An antibody against this bacterial ABM domain-containing protein faces a mixed surface, where a helix and nearby strands present hydrophobic side chains among many charged ones. The problem is to cover the nonpolar parts without stripping water from charges that then have no partner.

Target sequence: MSVLIRFSPPSLTADQYDQAVGRLNEAGVFPADGLDYEICYGSDDNLRVSQVWDTREQLDAFGARLTPILSELGINPGEPEILEVHNVIHRGERG

Starting Fv, heavy chain (HC) and light chain (LC): VH: QVQLVQSGAEVKKPGSSVKVSCKASGYNIRNYPIEWVRQAPGQGLEWMGIIDPFDDKTDYNQRFKGRVTITADESTSTAYMELSSLRSEDTAVYYCARDFFPGIGGLGLWGQGTLVTVSS VL: DIVMTQTPLSLSVTPGQPASISCRSSQSLVYDGSINLLHWYLQKPGQSPQLLIYEASYRFSGVPDRFSGSGSGTDFTLKISRVEAEDVGVYYCMQSLEGPYTFGQGTKLEIK

This is the structural model for those sequences.
């Protein structure tokens, strides 16, 4: 079952996000198995992040890698929302 | 604002059952498994089992040999732990808890505990 | 079942002194080649347990930096660099690698 996780941190800057991605790349976490896409969006210090995963188990395995890095960077991810994915229409696909 | 709130203390006779509730607020109960841990007076922590409300899958500590049943009701955002065939050694504080983040297994959120006393 | 063994079972510490607690597991707690599924909790008198350290070495939100965790595989250590009065309670290690999840026996920390 495909899932979407939505992070709504109390505060997240572009620099913090870029640092987190950099650390995940250095650790070999990306490309992550089962990650369809990740989108970081919003403005100023209120960035949000959404990810779509092929399975909940793949999301959970990523979580074990993610949280140490966020802790080291002082990033509070907040309470994420996890939802079942009904459909994704990718670039060039018909809806 | 994210919290787990448990039902009140109970006094039970040997051979009976107890059902402890754990109401989740501030998040969607479907997003995290709920785990149950007990602590007998003056003793350490003992893991009892887990339910994933997403699919109602459970796993139990075999030490309890089918005396424990863990359920969840998504519509009321409440998990339950029922312990049957109570014995005096089941006198303990019973906690519900969940992971602070998906997939870690680090129990960052705990209920306040429910004292269950089993006495004749 | 994975057996978790803590030493010592009791500590009496003068405020400002360091403290160190050991936890040993009966089998490796390494997940996915590098992650140690070992967590530390403090239970203060009359309270529910609270998470201190997750995955062996990462401080949970709000935990003071005088708390640190280290180790890998089967041997883990929790250190408090300068014990304060609020640190009194029982410390537990816990594994979440495989069910049934298991705790160490606990280490009671007291102030002299």
């Amino acid at each position: 079952m495909s899932v979407l996780i939505r992070f709504s941190p109390p505060s997240l800057t572009a620099d913090q996000y870029d640092q987190a991605v950099g650390r995940l790349n250095e650790a070999g976490v990306f490309p992550a198995d089962g990650l369809d896409y990740e989108i970081c969006y919003g403005s100023d210090d209120n960035l949000r992040v959404s990810q779509v995963w092929d399975t909940r188990e793949q999301l959970d395995a990523f979580g074990a890698r993610l949280t140490p890095i966020l802790s080291e960077l002082g990033i509070n991810p907040g309470e994420p929302e996890i939802l079942e994915v009904h459909n994704v229409i990718h670039r060039g696909e018909r809806g | 604002q994210v919290q787990l709130v448990q039902s009140g203390a109970e006094v039970k006779k040997p051979g009976s059952s107890v059902k402890v509730s754990c109401k989740a607020s501030g998040y969607n109960i479907r997003n995290y498994p709920i785990e149950w841990v007990r602590q007998a007076p003056g003793q350490g922590l003992e893991w009892m089992g887990i339910i994933d409300p997403f699919d109602d899958k459970t796993d139990y500590n075999q030490r309890f040999k089918g005396r424990v049943t863990i359920t969840a009701d998504e519509s009321t955002s409440t998990a339950y732990m029922e312990l049957s065939s109570l014995r005096s050694e089941d006198t303990a504080v019973y906690y519900c808890a969940r992971d602070f983040f998906p997939g870690i297994g680090g129990l960052g959120l705990w209920g306040q505990g429910t004292l269950v006393t089993v006495s004749s | 079942d994975i057996v978790m063994t803590q030493t010592p079972l009791s500590l009496s510490v003068t405020p400002g002194q360091p403290a160190s607690i050991s936890c040993r597991s009966s089998q490796s707690l390494v997940y996915d080649g590098s992650i140690n599924l070992l967590h530390w909790y403090l239970q203060k008198p009359g309270q529910s347990p609270q998470l201190l350290i997750y995955e062996a070495s990462y401080r949970f939100s709000g935990v003071p930096d005088r708390f640190s965790g280290s180790g890998s595989g089967t041997d883990f250590t929790l250190k408090i660099s300068r014990v304060e009065a609020e640190d009194v309670g029982v410390y537990y290690c816990m594994q979440s690698l495989e069910g049934p999840y298991t705790f160490g026996q606990g280490t009671k920390l007291e102030i002299k």

All structures and outcomes here were computed rather than measured. Numbering is sequential along each chain.

In the starting model, CDR-H3 lay against the target's helix, with HC Phe101 reaching target Phe7 and Pro80. HC Tyr32 and Arg98 engaged target Glu79, while CDR-L1 gathered around target Arg65.

The first mutant, LC S34D + I35L, was a better predicted binder than the start. LC Ser34 had hydrogen-bonded to target Arg65, and aspartate turned that into a salt bridge. Leucine covered target Ala64 and Arg65 as isoleucine had. Charge pairing was a plausible explanation, but neither substitution was tested alone. Both went into the running best.

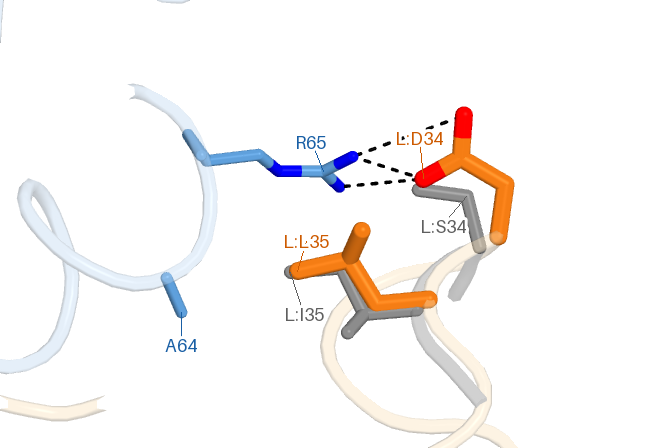
LC S34D + I35L beside target Ala64 and Arg65, with old side chains gray, new ones orange and target residues blue. Only one of the repeated predictions is pictured each time, with dashes for its possible hydrogen bonds; the discussion ignores those that don't recur across predictions.

HC G103S + LC E55R was predicted to be neutral. Both original residues had only grazed the helix. Serine added hydrogen bonds to target Arg56 and Asp60, and arginine to target Thr67 and the Ala64 backbone, but packing on target Glu79 and Leu66 was reduced. New hydrogen bonds often just replace bonds to water, which may have applied here. The pair was not kept.

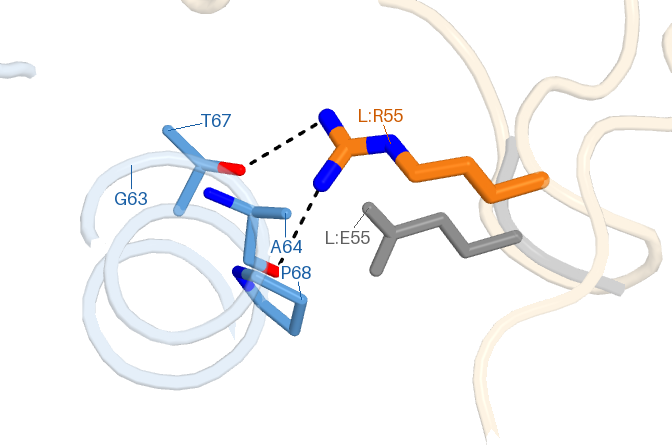
LC E55R near target Gly63, Ala64, Thr67 and Pro68.

HC Y27N + G103K left predicted binding about the same. Lysine reached target Asp60, while the shorter asparagine gave up most of tyrosine's contact with target Glu79. A gain and a loss may have cancelled, or neither mattered much, and the running best stood.

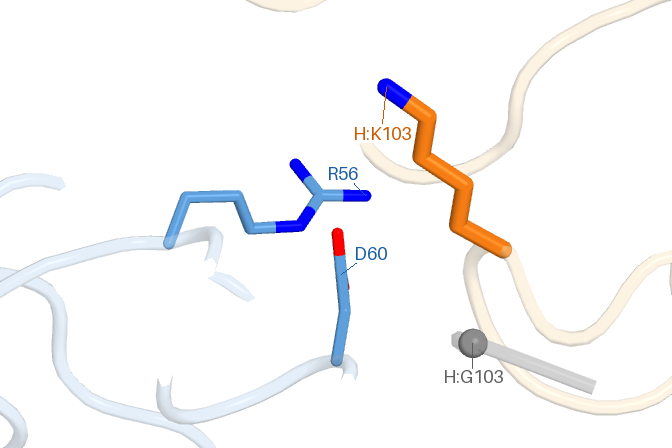
HC G103K with target Arg56 and Asp60.

LC Y58F, in CDR-L2, was also predicted to be neutral and was set aside. Either ring rested on target Pro68, suggesting that the hydroxyl contributed little.

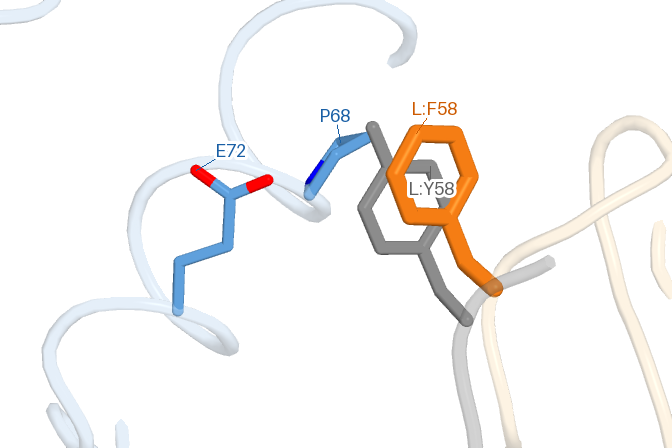
LC Y58F near target Pro68 and Glu72.

LC L35Y gave a poorer predicted binder. Tyrosine still lay against target Ala64 and Arg65, but nearby LC Asp32 lost a backbone hydrogen bond to that arginine. The larger ring may have disturbed how CDR-L1 sat on the helix.

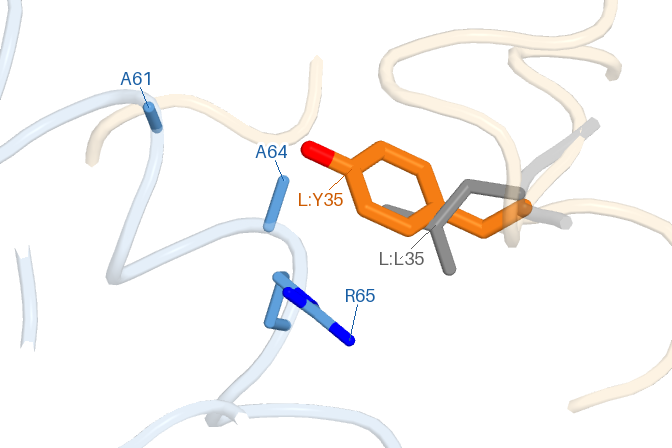
LC L35Y against target Ala61, Ala64 and Arg65.

HC N31R, in CDR-H1, was predicted to be deleterious. Asparagine had hydrogen-bonded to the backbone of target Pro80 and Ile82 and, through its own backbone, to target Arg56. Arginine exchanged these bonds for a salt bridge with target Glu81. A short amide matched to an exposed backbone was apparently worth more than a flexible charge pair.

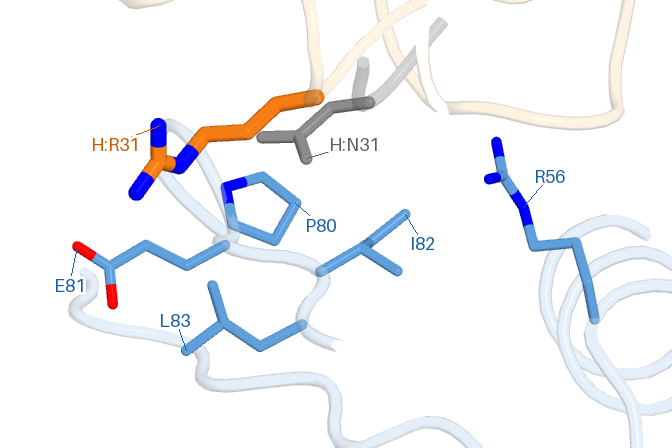
HC N31R with target Arg56 and the stretch from Pro80 to Leu83.

HC P102V + I104L produced a far better predicted binder and became the running best. In CDR-H3, proline had touched target Pro80 and Ile82, whereas valine reached the strand residue Ile5. Isoleucine had met target Ala64 and Thr67, whereas leucine lay along Asp60, Ala61 and Ala64. The loop probably fitted both strand and helix more snugly, though the credit could not be divided between the substitutions.

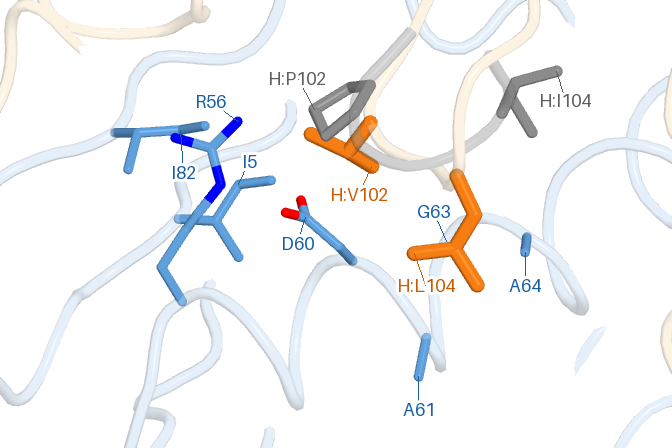
HC P102V + I104L among target Ile5, Asp60, Ala61, Ala64 and Ile82.

HC G106H was predicted to be strongly deleterious. Neither residue made lasting contact with the target, yet HC Leu104 lost target Ala61 and HC Arg30 lost its salt bridge to target Glu84. The effect was presumably indirect, with CDR-H3 needing glycine's small size or backbone freedom.

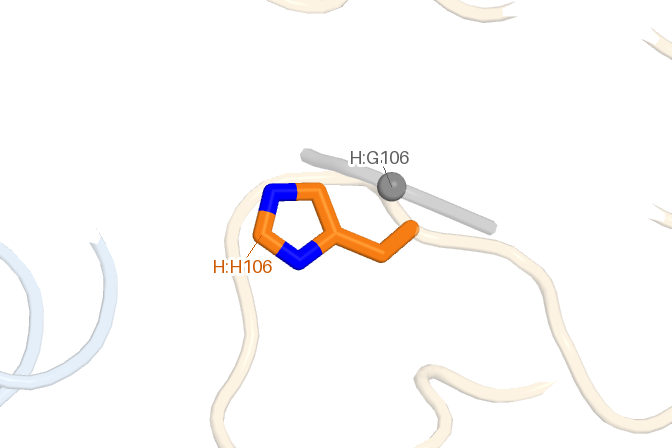
HC G106H, with no target residue close enough to draw.

With HC D99P, predicted binding hardly moved, and the running best was retained. This CDR-H3 position stayed off the target in both models. HC Tyr32 and Arg98 lost their polar bonds to target Glu79, hinting that those bonds were dispensable or that proline compensated somehow.

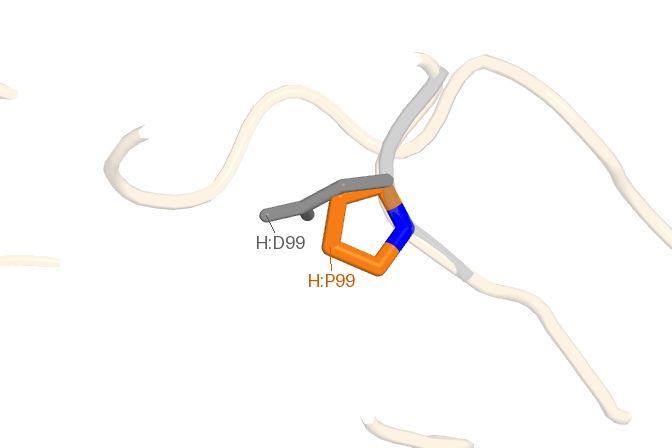
HC D99P, with no target residue within drawing range.

HC F100D made a far poorer predicted binder. Phenylalanine had leaned on target Thr67, and the mutant could not be placed reliably on the target, so its contacts were unknown. Replacing a ring with a carboxylate likely removed packing and put a charge where it was costly to desolvate.

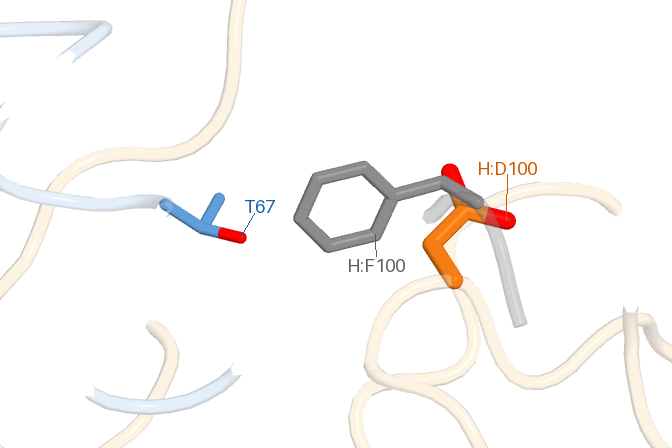
HC F100D and target Thr67.

The prediction for HC F54T + LC Y58L was deleterious. In CDR-H2, HC Phe54 had covered target Met1, Val3, Leu83 and Glu84, none of which threonine held. The LC leucine still reached target Pro68. The lost HC ring was therefore the likelier cause, although it was not isolated.

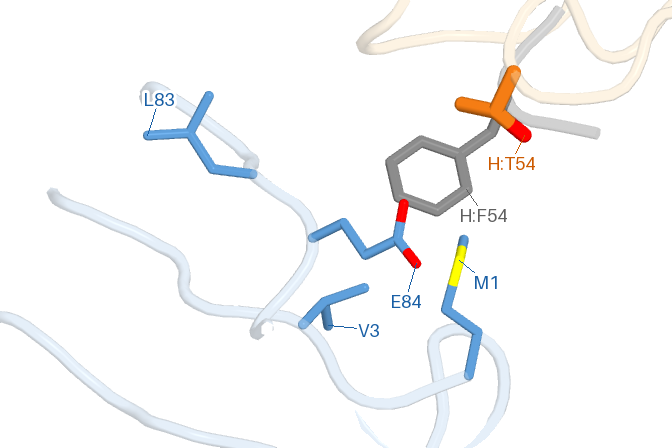
HC F54T facing target Met1, Val3, Leu83 and Glu84.

LC L35W + Y58N was a much poorer predicted binder. The original residues had contacted target Ala64, Arg65 and Pro68, but no trustworthy bound arrangement emerged for the mutant. Crowding by tryptophan would fit the earlier tyrosine result, though losing the ring at LC 58 could also have contributed.

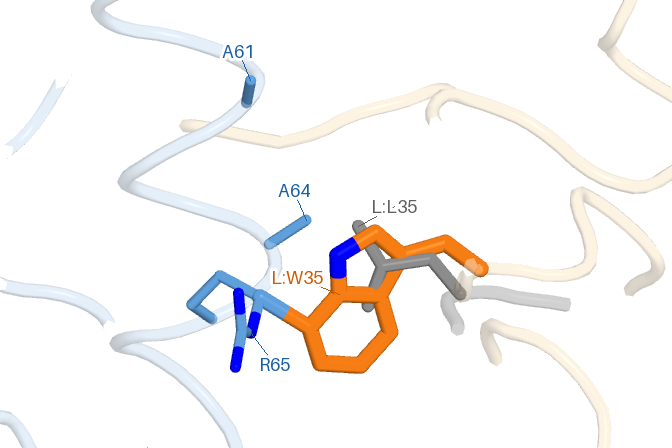
LC L35W beside target Ala61, Ala64 and Arg65.

HC Y32F was predicted to be beneficial and joined the running best. Removing the hydroxyl cost a hydrogen bond to target Glu79, and the ring settled on target Pro80. HC Val102 also gained target Leu59, while HC Arg30 lost its salt bridge to target Glu84. Better nonpolar packing seemed to outweigh the polar losses.

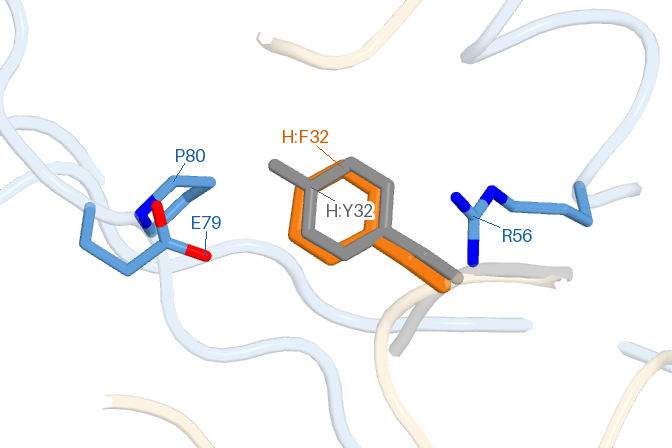
HC Y32F near target Arg56, Glu79 and Pro80.

HC G103F came out strongly deleterious in the prediction. Glycine had skimmed target Asp60, Gly63 and Ala64, and the ring managed only a glancing contact with Asp60. Meanwhile, HC Val102 lost target Ile5 and Leu59, and HC Leu104 lost target Ala61. Serine and lysine had been tolerated here in double mutants of the earlier loop, so the trouble was probably rigid bulk displacing the neighbours.

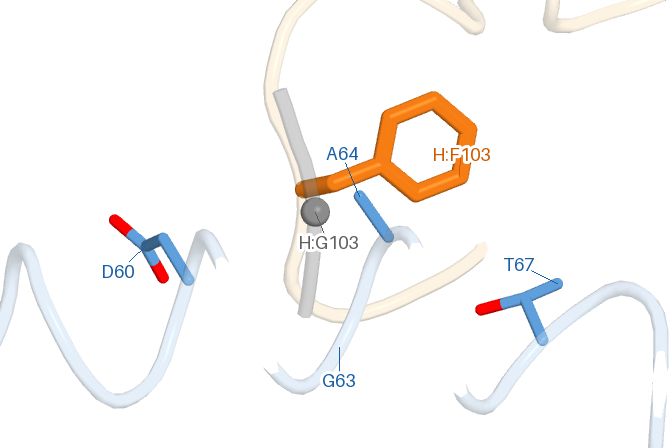
HC G103F along target Asp60, Gly63, Ala64 and Thr67.

HC L104H was likewise a far poorer predicted binder. Where leucine had spanned target Asp60, Ala61 and Ala64, histidine merely brushed Ala64, and HC Val102 again let go of target Ile5 and Leu59. A polar ring appeared to suit this helix face poorly and to unseat the loop.

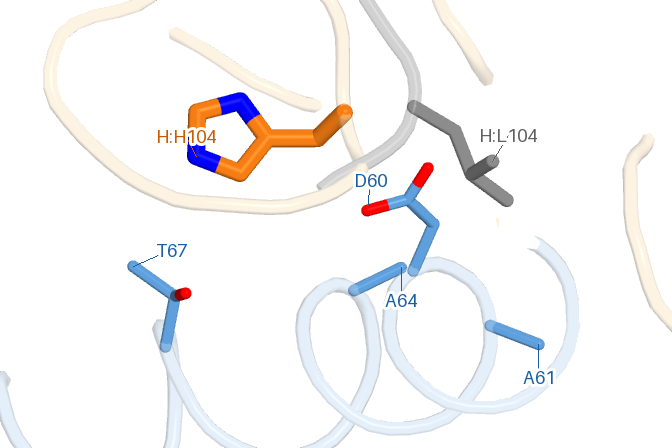
HC L104H with target Asp60, Ala61, Ala64 and Thr67.

HC Y27F + LC Y31F was predicted to be highly deleterious. The HC ring kept its contact with target Glu79, while the LC ring lost a hydrogen bond to target Glu57 and rested on Ala61. Since HC 27 had accepted asparagine in a neutral pair, the LC hydroxyl was the more probable loss, but no single mutant confirmed it.

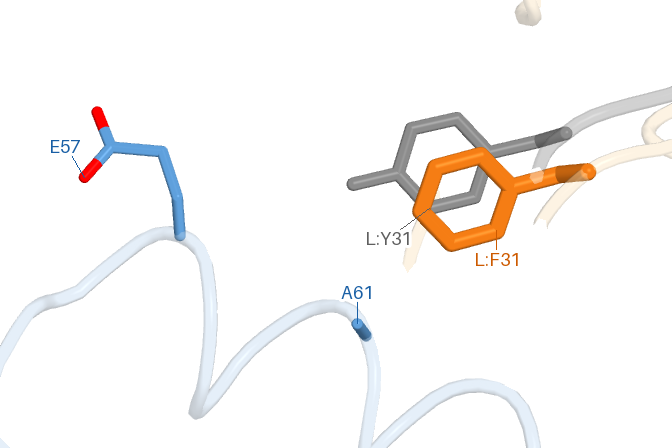
LC Y31F near target Glu57 and Ala61.

The best design overall carried HC Y32F + P102V + I104L and LC S34D + I35L. It was a far better predicted binder than the start, with a confidently modelled interface.

Its sequence: VH: QVQLVQSGAEVKKPGSSVKVSCKASGYNIRNFPIEWVRQAPGQGLEWMGIIDPFDDKTDYNQRFKGRVTITADESTSTAYMELSSLRSEDTAVYYCARDFFVGLGGLGLWGQGTLVTVSS VL: DIVMTQTPLSLSVTPGQPASISCRSSQSLVYDGDLNLLHWYLQKPGQSPQLLIYEASYRFSGVPDRFSGSGSGTDFTLKISRVEAEDVGVYYCMQSLEGPYTFGQGTKLEIK

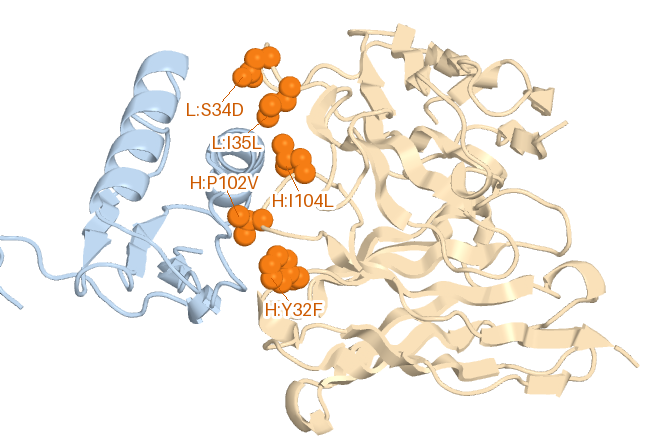
The whole final complex, with the target pale blue, the binder pale orange and side chains that differ from the start as orange spheres.

For this target, the predictions favored a hydrophobic CDR-H3, with HC Phe100 on target Thr67, HC Phe101 against target Phe7, Pro77 and Pro80, and aliphatic HC Val102 and Leu104 reaching strand and helix. Phenylalanines at HC 32 and 54 extended that packing. The favored polar residues had specific partners: HC Asn31 with the target backbone, LC Asp32 and Asp34 with target Arg65, and probably LC Tyr31 with target Glu57.

The predictions argued against large rings at LC 35 and HC 103, histidine at HC 104 or in place of HC Gly106, aspartate at HC 100, and arginine at HC 31. An extra hydrogen bond or salt bridge was no guarantee of better predicted binding, so preserving the fit of CDR-H3 looked the safer priority.